We began with a nanobody that had no settled way of sitting on its target, a DUF2478 domain-containing protein from Thermoplasmata. Every structure and binding outcome here was predicted on a computer, and none was measured.

The target: MDGCDCRHMKVIITGGKNTGKSTFLYELCQNCQCSGVICLPVFENGVKIGSDAINLRNGKKKIFARVKNKANFEGIETNEYIISREGMKHAIEAIEEGIGENLLVIDEIGHIEMKNDGYYEVIKKAMQQENMIVVVRKSILNDFLKKFPEKYFILEMNGIA

The starting nanobody, numbered sequentially along its chain: QVQLVESGGGLVQSGDSLRLSCTASGRTLGILAIGWYRQAPGKRRELVADIESDGRIDYADSVKGRFTISRDNTKDTVYLQMNSLKPEDTAVYYCNAFGLLYLRDYWGKGTQVTVSS

Predicted starting complex, target first:
């Protein structure tokens, strides 16, 4: 039977909040050898309280972000969340480890990266890679394309999990 | 799994038109490109036309201006309008889709197009 036969491709997955992007990626990576990072949402009582970063190569998970009243760690404050410094380091290391692998996944690129922080520097290094999937928040897609002008397949998700 | 079913092939004369259709079913979320390839006897299978997920279209040089690929409102069906057909367009035409979920090509069974002089 076939294994994952990655073509030379860069893919952007985009969409609004809670459109199932990370769930789709997790399913994809059950079918393929993936490297890099995904950030899966964490819920308490049906309410999203943050996300965890999963290193796709080894499955190791660390807290990436929590709402301010649930953040028992040092981090970068955003409007809704505190992003863990340990979680960000974990995510960046997962991306760096994954460069040169068959399929590199980077989930999710947002406003921090458009200000040249967060994943920005490791994304620049990763762009040498032909085969990659980047998840980009819809609100910053045009800014991302200006910063990283590559040829992409673009897949927009519209709110179906 | 994605299943692709083609229709519309046949025998026509030089200068005639045909319209091929391809309907995709199954796990179609994440199709990055869908389109048409053809294979004439003794030749390699070659791209004819495809539509990418964001609407970009590519054509083989040999069919530009004569063939038009389009997608319906649901994007589950693609069409190839083939005008000004020539004997060298004679081939089996295959629908093809490339799916992100399994990172693989899916192929239809093909439909024969024969263009007589």
């Amino acid at each position: 039977m076939d294994g994952c036969d990655c073509r030379h491709m860069k893919v952007i997955i985009t969409g609004g909040k809670n459109t199932g992007k990370s769930t789709f990626l997790y399913e994809l990576c059950q079918n393929c050898q993936c490297s890099g990072v995904i950030c899966l949402p964490v819920f308490e009582n049906g309410v999203k309280i943050g996300s965890d970063a999963i290193n796709l190569r080894n499955g190791k998970k660390k807290i990436f972000a929590r709402v301010k009243n649930k953040a028992n760690f040092e981090g970068i404050e955003t409007n809704e969340y505190i992003i863990s410094r340990e979680g960000m380091k974990h995510a960046i290391e997962a991306i760096e480890e994954g460069i040169g692998e068959n399929l590199l996944v980077i989930d999710e690129i947002g406003h921090i990266e458009m200000k040249n922080d967060g994943y920005y520097e490791v994304i620049k290094k990763a762009m040498q890679q032909e085969n990659m999937i980047v998840v980009v928040r819809k609100s910053i897609l045009n800014d991302f394309l200006k910063k990283f002008p590559e040829k992409y397949f673009i897949l927009e998700m519209n709110g179906i999990a | 799994q994605v299943q692709l079913v083609e229709s519309g092939g046949g025998l026509v004369q030089s200068g005639d038109s045909l319209r091929l259709s391809c309907t995709a079913s199954g796990r179609t979320l994440g199709i990055l490109a869908i389109g048409w390839y053809r294979q004439a006897p003794g030749k390699r299978r070659e791209l004819v036309a495809d539509i990418e997920s964001d609407g970009r279209i590519d054509y083989a040089d040999s069919v530009k201006g004569r063939f038009t690929i389009s997608r319906d409102n649901t994007k589950d069906t693609v069409y190839l309008q083939m005008n000004s057909l020539k004997p060298e367009d004679t081939a089996v035409y295959y629908c093809n889709a490339f799916g992100l979920l399994y990172l693989r090509d899916y192929w239809g069974k093909g439909t024969q197009v024969t263009v007589s002089s």

## Mutant 1: R27K

We first changed the nanobody's R27, in CDR1, which had no assignable partner. Variant R27K behaved, in the prediction, much like the starting design. Trading one positive side chain for another left the pose unresolved, and we kept arginine.

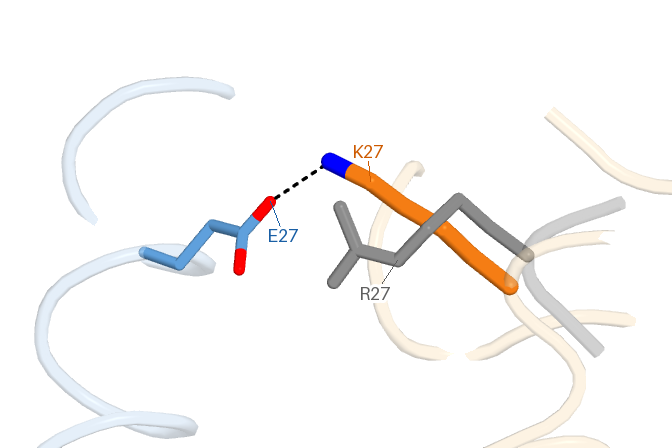
R27K near target E27, with the old side chain gray, the new one orange and the target blue. The close-ups each come from a single predicted structure, whose polar contacts are dashed; only those that persist from model to model count as bonds in the text.

## Mutant 2: G30F+L32V

Neither of these CDR1 residues had defined contacts. Introducing G30F+L32V gave a predicted decline in binding. With no reliable pose, we could not separate the added ring from the shortened side chain.

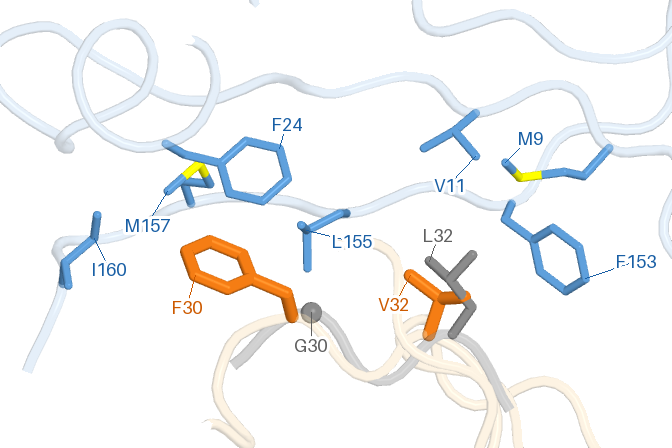
G30F+L32V with target residues including V11, F24, F153 and L155.

## Mutant 3: R56G

R56, in CDR2, also lacked a known partner. When R56G was applied, modelled binding weakened. The arginine perhaps offered something glycine could not, but no dependable contacts showed what.

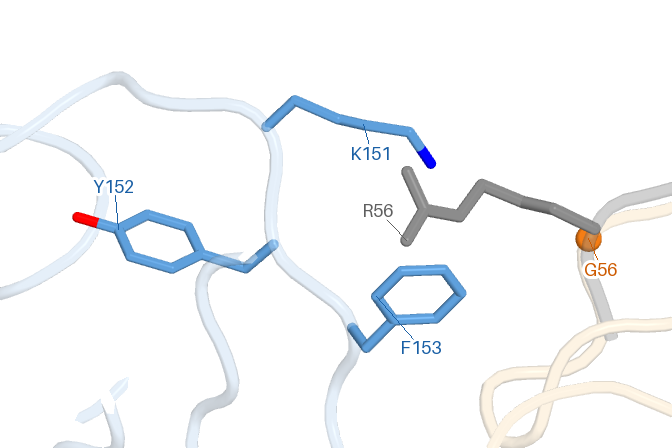
R56G beside target K151, Y152 and F153.

## Mutant 4: L32D

We returned to the still unplaced L32 in CDR1. The L32D variant was expected to bind worse. The pose stayed uncertain, though a charge would be costly if this leucine normally lay buried.

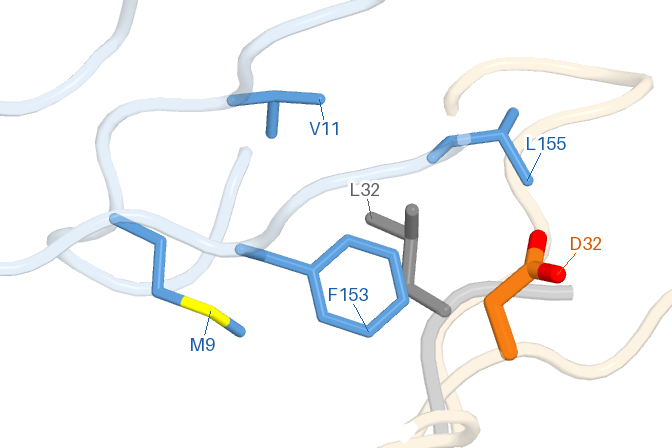
L32D with target M9, V11, F153 and L155.

## Mutant 5: L101N

In CDR3, L101 had no established contacts either. Variant L101N behaved as a poorer binder in the model, again without a settled pose. Losing hydrophobic surface was a plausible cause.

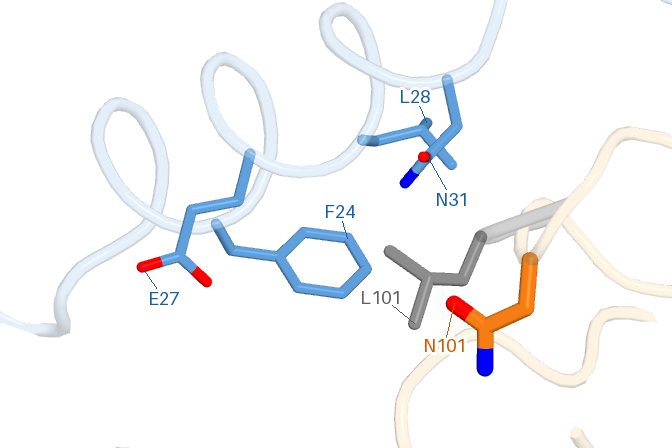
L101N with target F24, E27, L28 and N31.

## Mutant 6: G30Y+D58N

Still on the starting design, we changed G30 in CDR1 and D58 in CDR2, neither with a known partner. Introducing G30Y+D58N improved predicted binding, and this became the current lead.

Now a pose emerged. Y30 lay against target F24, while N58 made no lasting contact. A ring covering an exposed phenylalanine was an appealing explanation, but the mutations were never tested apart.

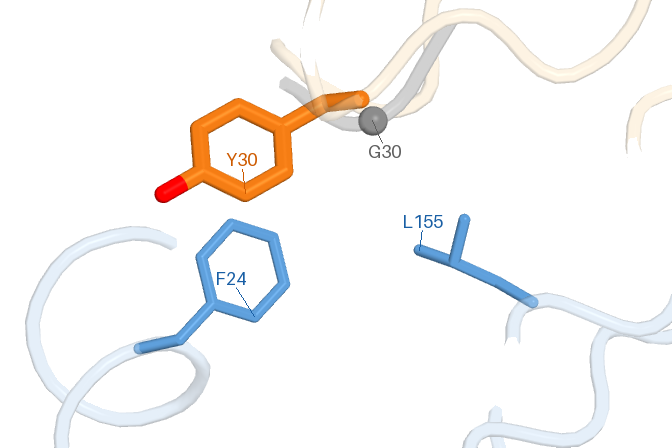
G30Y beside target F24 and L155.

## Mutant 7: Y102L

The nanobody's Y102, in CDR3, rested on target N31. When Y102L was applied, predicted binding was essentially unchanged. Leucine made no consistent contact, suggesting that the tyrosine's contribution was small. The current lead stayed.

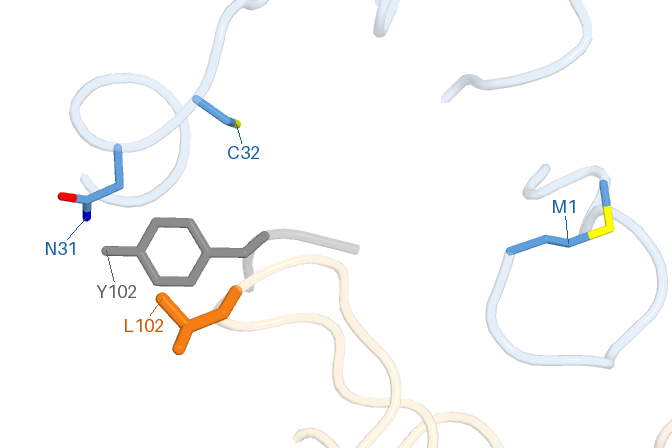
Y102L with target M1, N31 and C32.

## Mutant 8: L29N+R56I+G99D

In CDR1, L29 packed against target I160. R56 hydrogen-bonded to the backbone of target Y152, and G99, in CDR3, had no steady partner. The L29N+R56I+G99D variant was predicted to bind better, and became the current lead.

N29 only grazed target L155, and neither I56 nor D99 held a contact. Elsewhere, the nanobody's E52 gained a salt bridge to target K151, and its L101 settled onto target F24. The benefit may have been indirect, and no single mutation could claim it.

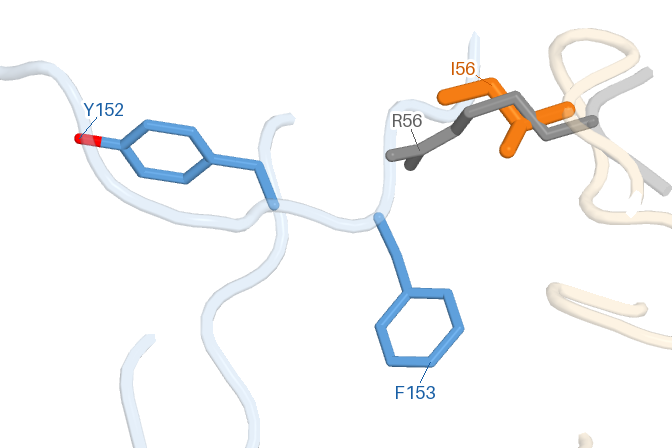
R56I beside target Y152 and F153.

## Mutant 9: L100P+Y102H

In CDR3, L100 nestled among target V11, I13 and F24, while Y102 leaned on target N31. Variant L100P+Y102H behaved as a severely compromised binder in the model, and the pose dissolved. Since position 102 had tolerated leucine, suspicion fell on the proline, which could both vacate a hydrophobic patch and bend the loop.

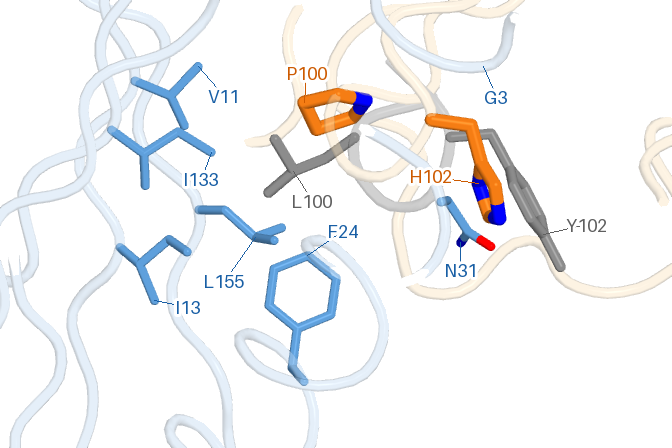
L100P+Y102H laid onto the earlier design's pose, with target residues including V11, I13, F24 and N31.

## Mutant 10: I56R

The current lead's I56 had no regular hold on the target. Introducing I56R improved computed binding, and we carried it forward.

Arginine regained its hydrogen bond to the backbone of target Y152, although the salt bridge from nanobody E52 to target K151 disappeared. Its long, hydrogen-donating side chain could apparently do what neither glycine nor isoleucine could. Mutant 8 had therefore probably gained despite R56I.

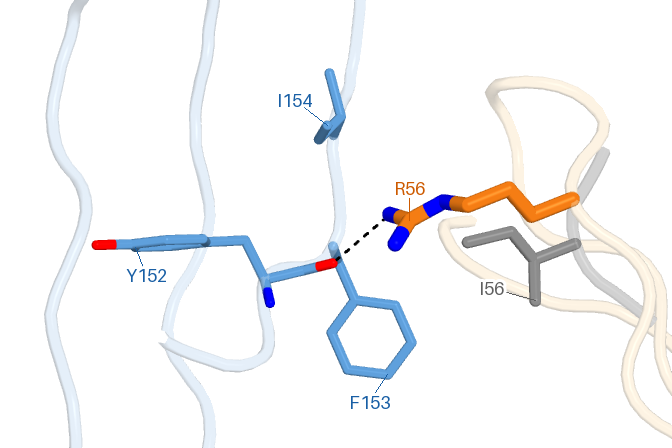
I56R beside target Y152, F153 and I154.

## Mutant 11: F98Y+R104Y+D105K

In CDR3, F98 packed against target R7, M9 and F153, R104 brushed target M1 and D2, and D105 formed a salt bridge with target R7. When F98Y+R104Y+D105K was applied, predicted binding weakened sharply.

Y98 kept only F153, Y104 had no steady partner, and K105 merely skimmed target G3, D5 and R7. The nanobody's D50 picked up a salt bridge to R7, without rescuing the design. Reversing the charge beside an arginine and adding a hydroxyl near hydrophobic residues could both have hurt.

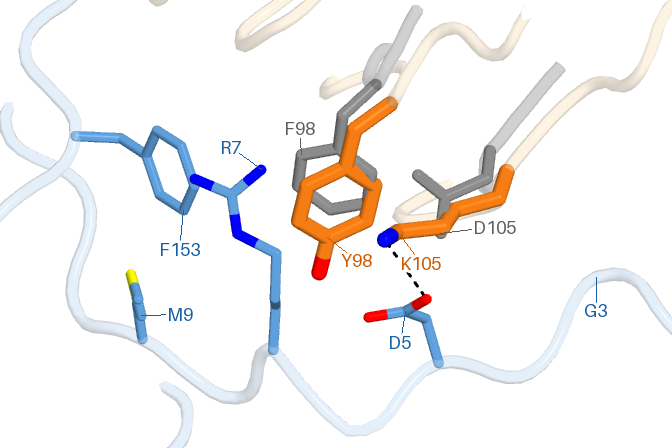
F98Y+D105K with target G3, D5, R7, M9 and F153.

## Mutant 12: L32V

The nanobody's L32 now sat against target V11 and F153, both on strands. The L32V variant was expected to bind worse. Valine touched F153 and L155 but no longer reached V11. Together with the earlier aspartate result, this suggested that the site needed both leucine's hydrophobicity and its length.

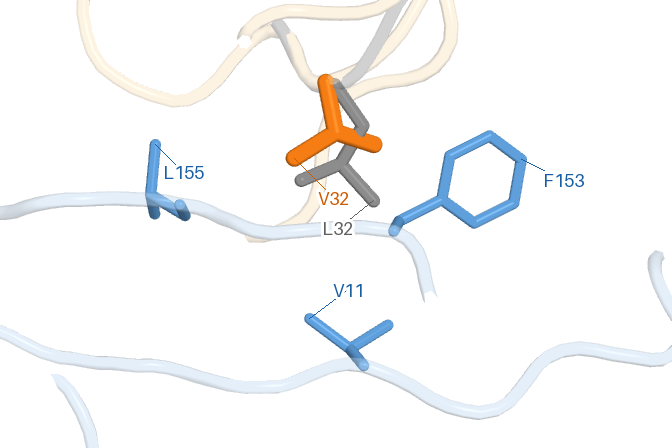
L32V with target V11, F153 and L155.

## Mutant 13: R27Q+L100H

The nanobody's R27 formed a salt bridge with the target's E27, and L100 lay among target V11, I13, F24 and L28. Variant R27Q+L100H behaved as a far weaker binder in the prediction, with no reliable pose. Removing a charge pair and placing a polar ring in hydrophobic surroundings were both plausible causes.

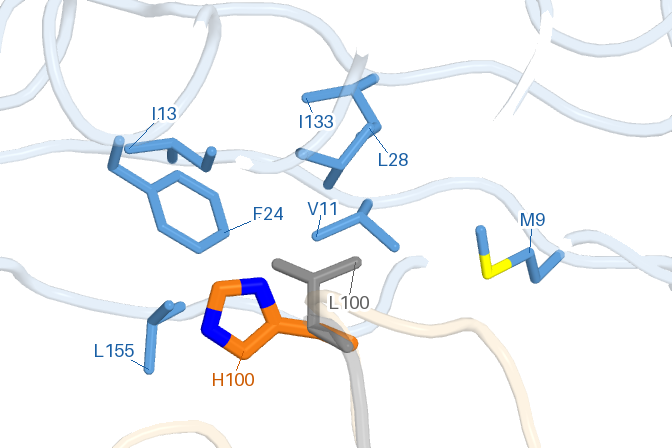
L100H laid onto the earlier design's pose, with target residues including V11, I13, F24 and L28.

## Mutant 14: Y30M+S53F+R104L

Y30 covered target F24, S53 in CDR2 hydrogen-bonded to the backbone of target I154, and R104 grazed target M1 and D2. Introducing Y30M+S53F+R104L brought a steep decline in modelled binding.

M30 packed on target F24 and L155, F53 on L155 and E156, and L104 just brushed G3. The nanobody's L32 also reached L155. The new packing apparently could not repay the loss of serine's hydrogen bond or tyrosine's ring, though the blame could not be divided.

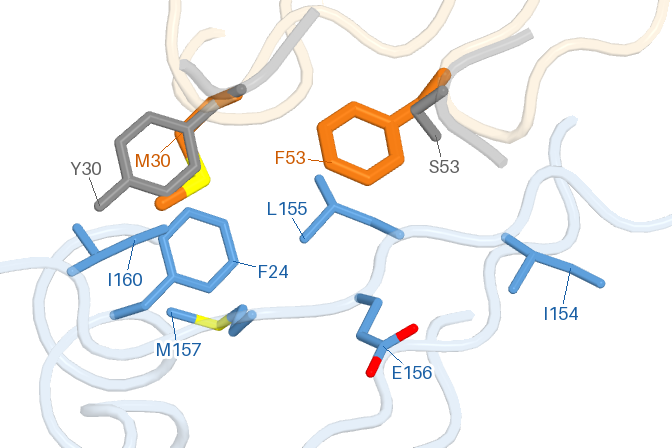
Y30M+S53F with target residues including F24, I154, L155 and E156.

## Mutant 15: E52D+R56L+L100F

In CDR2, E52 lay against target F153 and R56 bonded to the backbone of target Y152, while L100 occupied its hydrophobic patch. When E52D+R56L+L100F was applied, predicted binding fell heavily and the pose was lost. Leucine could not supply arginine's hydrogen bond, aspartate had less reach, and phenylalanine may have been too bulky. Any of these could have contributed.

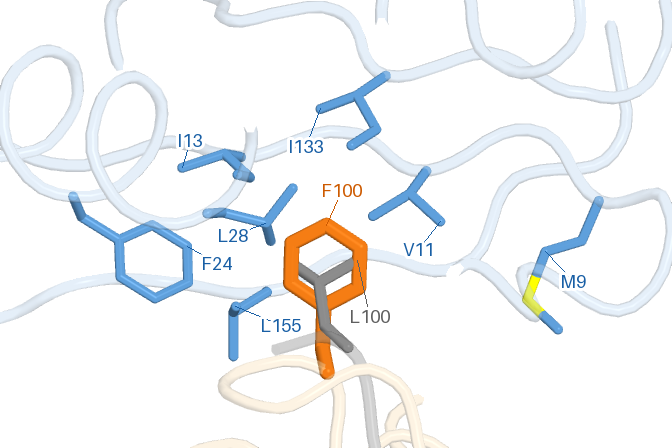
L100F with target residues including V11, I13, F24 and L28.

## Mutant 16: D99I

D99, in CDR3, had no persistent contact with the target. The D99I variant was predicted to bind better, and became the current lead.

Isoleucine made no steady contact either, but other residues shifted. Y30 added target L155 and M157, the nanobody's L103 met the target's own L103, and L100 let go of target V11. Perhaps the uncharged, branched side chain reshaped the loop, though the contacts did not establish that.

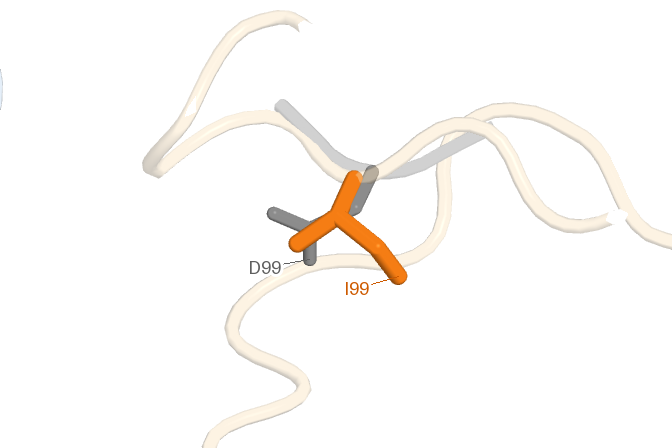
D99I, with no target residue close enough to be drawn.

## Mutant 17: L32W+L100E

L32 rested on target V11 and F153, and L100 on target I13, F24 and L28. Variant L32W+L100E behaved as a badly compromised binder in the model, with no settled pose. Tryptophan may have crowded the strands, while glutamate would have brought a charge into a hydrophobic patch.

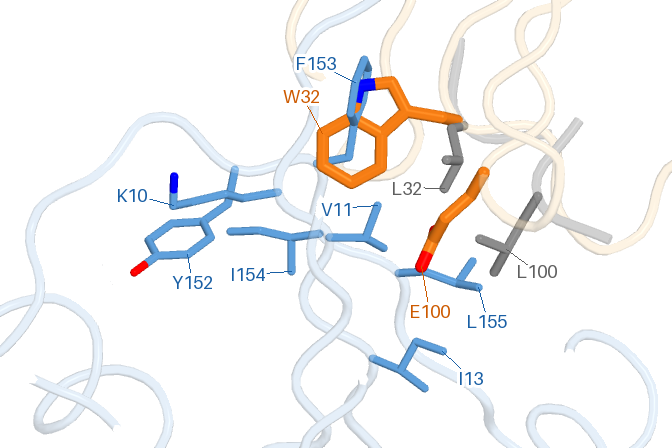
L32W+L100E laid onto the earlier design's pose, with target residues including V11, I13, F153 and L155.

## The overall picture

The best design was mutant 16, carrying L29N+G30Y+D58N+G99I relative to the start. It had a confident modelled interface and far better predicted binding.

Its sequence: QVQLVESGGGLVQSGDSLRLSCTASGRTNYILAIGWYRQAPGKRRELVADIESDGRINYADSVKGRFTISRDNTKDTVYLQMNSLKPEDTAVYYCNAFILLYLRDYWGKGTQVTVSS

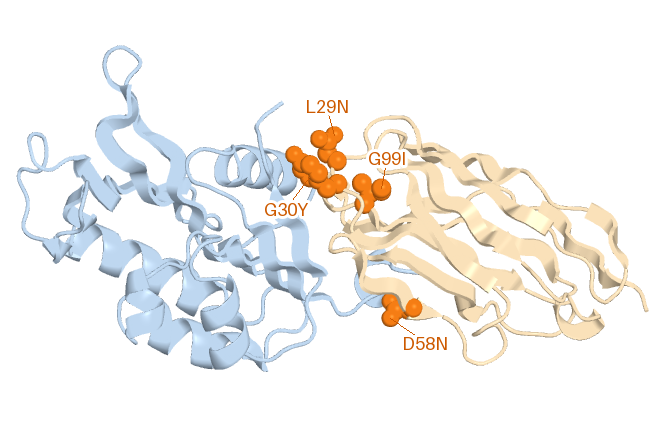
The whole final complex, with the target pale blue, the nanobody pale orange and side chains that differ from the start as orange spheres.

The predictions favored hydrophobic coverage of the target's strands and neighboring helix. Nanobody Y30 covered target F24, L155 and M157, L32 reached V11 and F153, and F98 lay on R7, M9 and F153. Leucines at nanobody positions 100, 101 and 103 spread across target M9, I13, F24, L28 and L103, with L101 also making a backbone hydrogen bond to target N31. At nanobody position 99, isoleucine was preferred to aspartate despite having no steady contact.

Around that core, they favored matched polar partners. Nanobody S53 and R56 bonded to the backbone of target I154 and Y152, R27 paired with target E27, and N96 and D105 held target R7. Position 102 appeared more forgiving.

The predictions argued against shortening or charging the nanobody's L32, making L101 polar, or giving up R56. Reversing the charge of D105, putting bulk at S53 and replacing L100 also looked risky, although these were only tried alongside other mutations. Every mutant that replaced L100 lost its pose.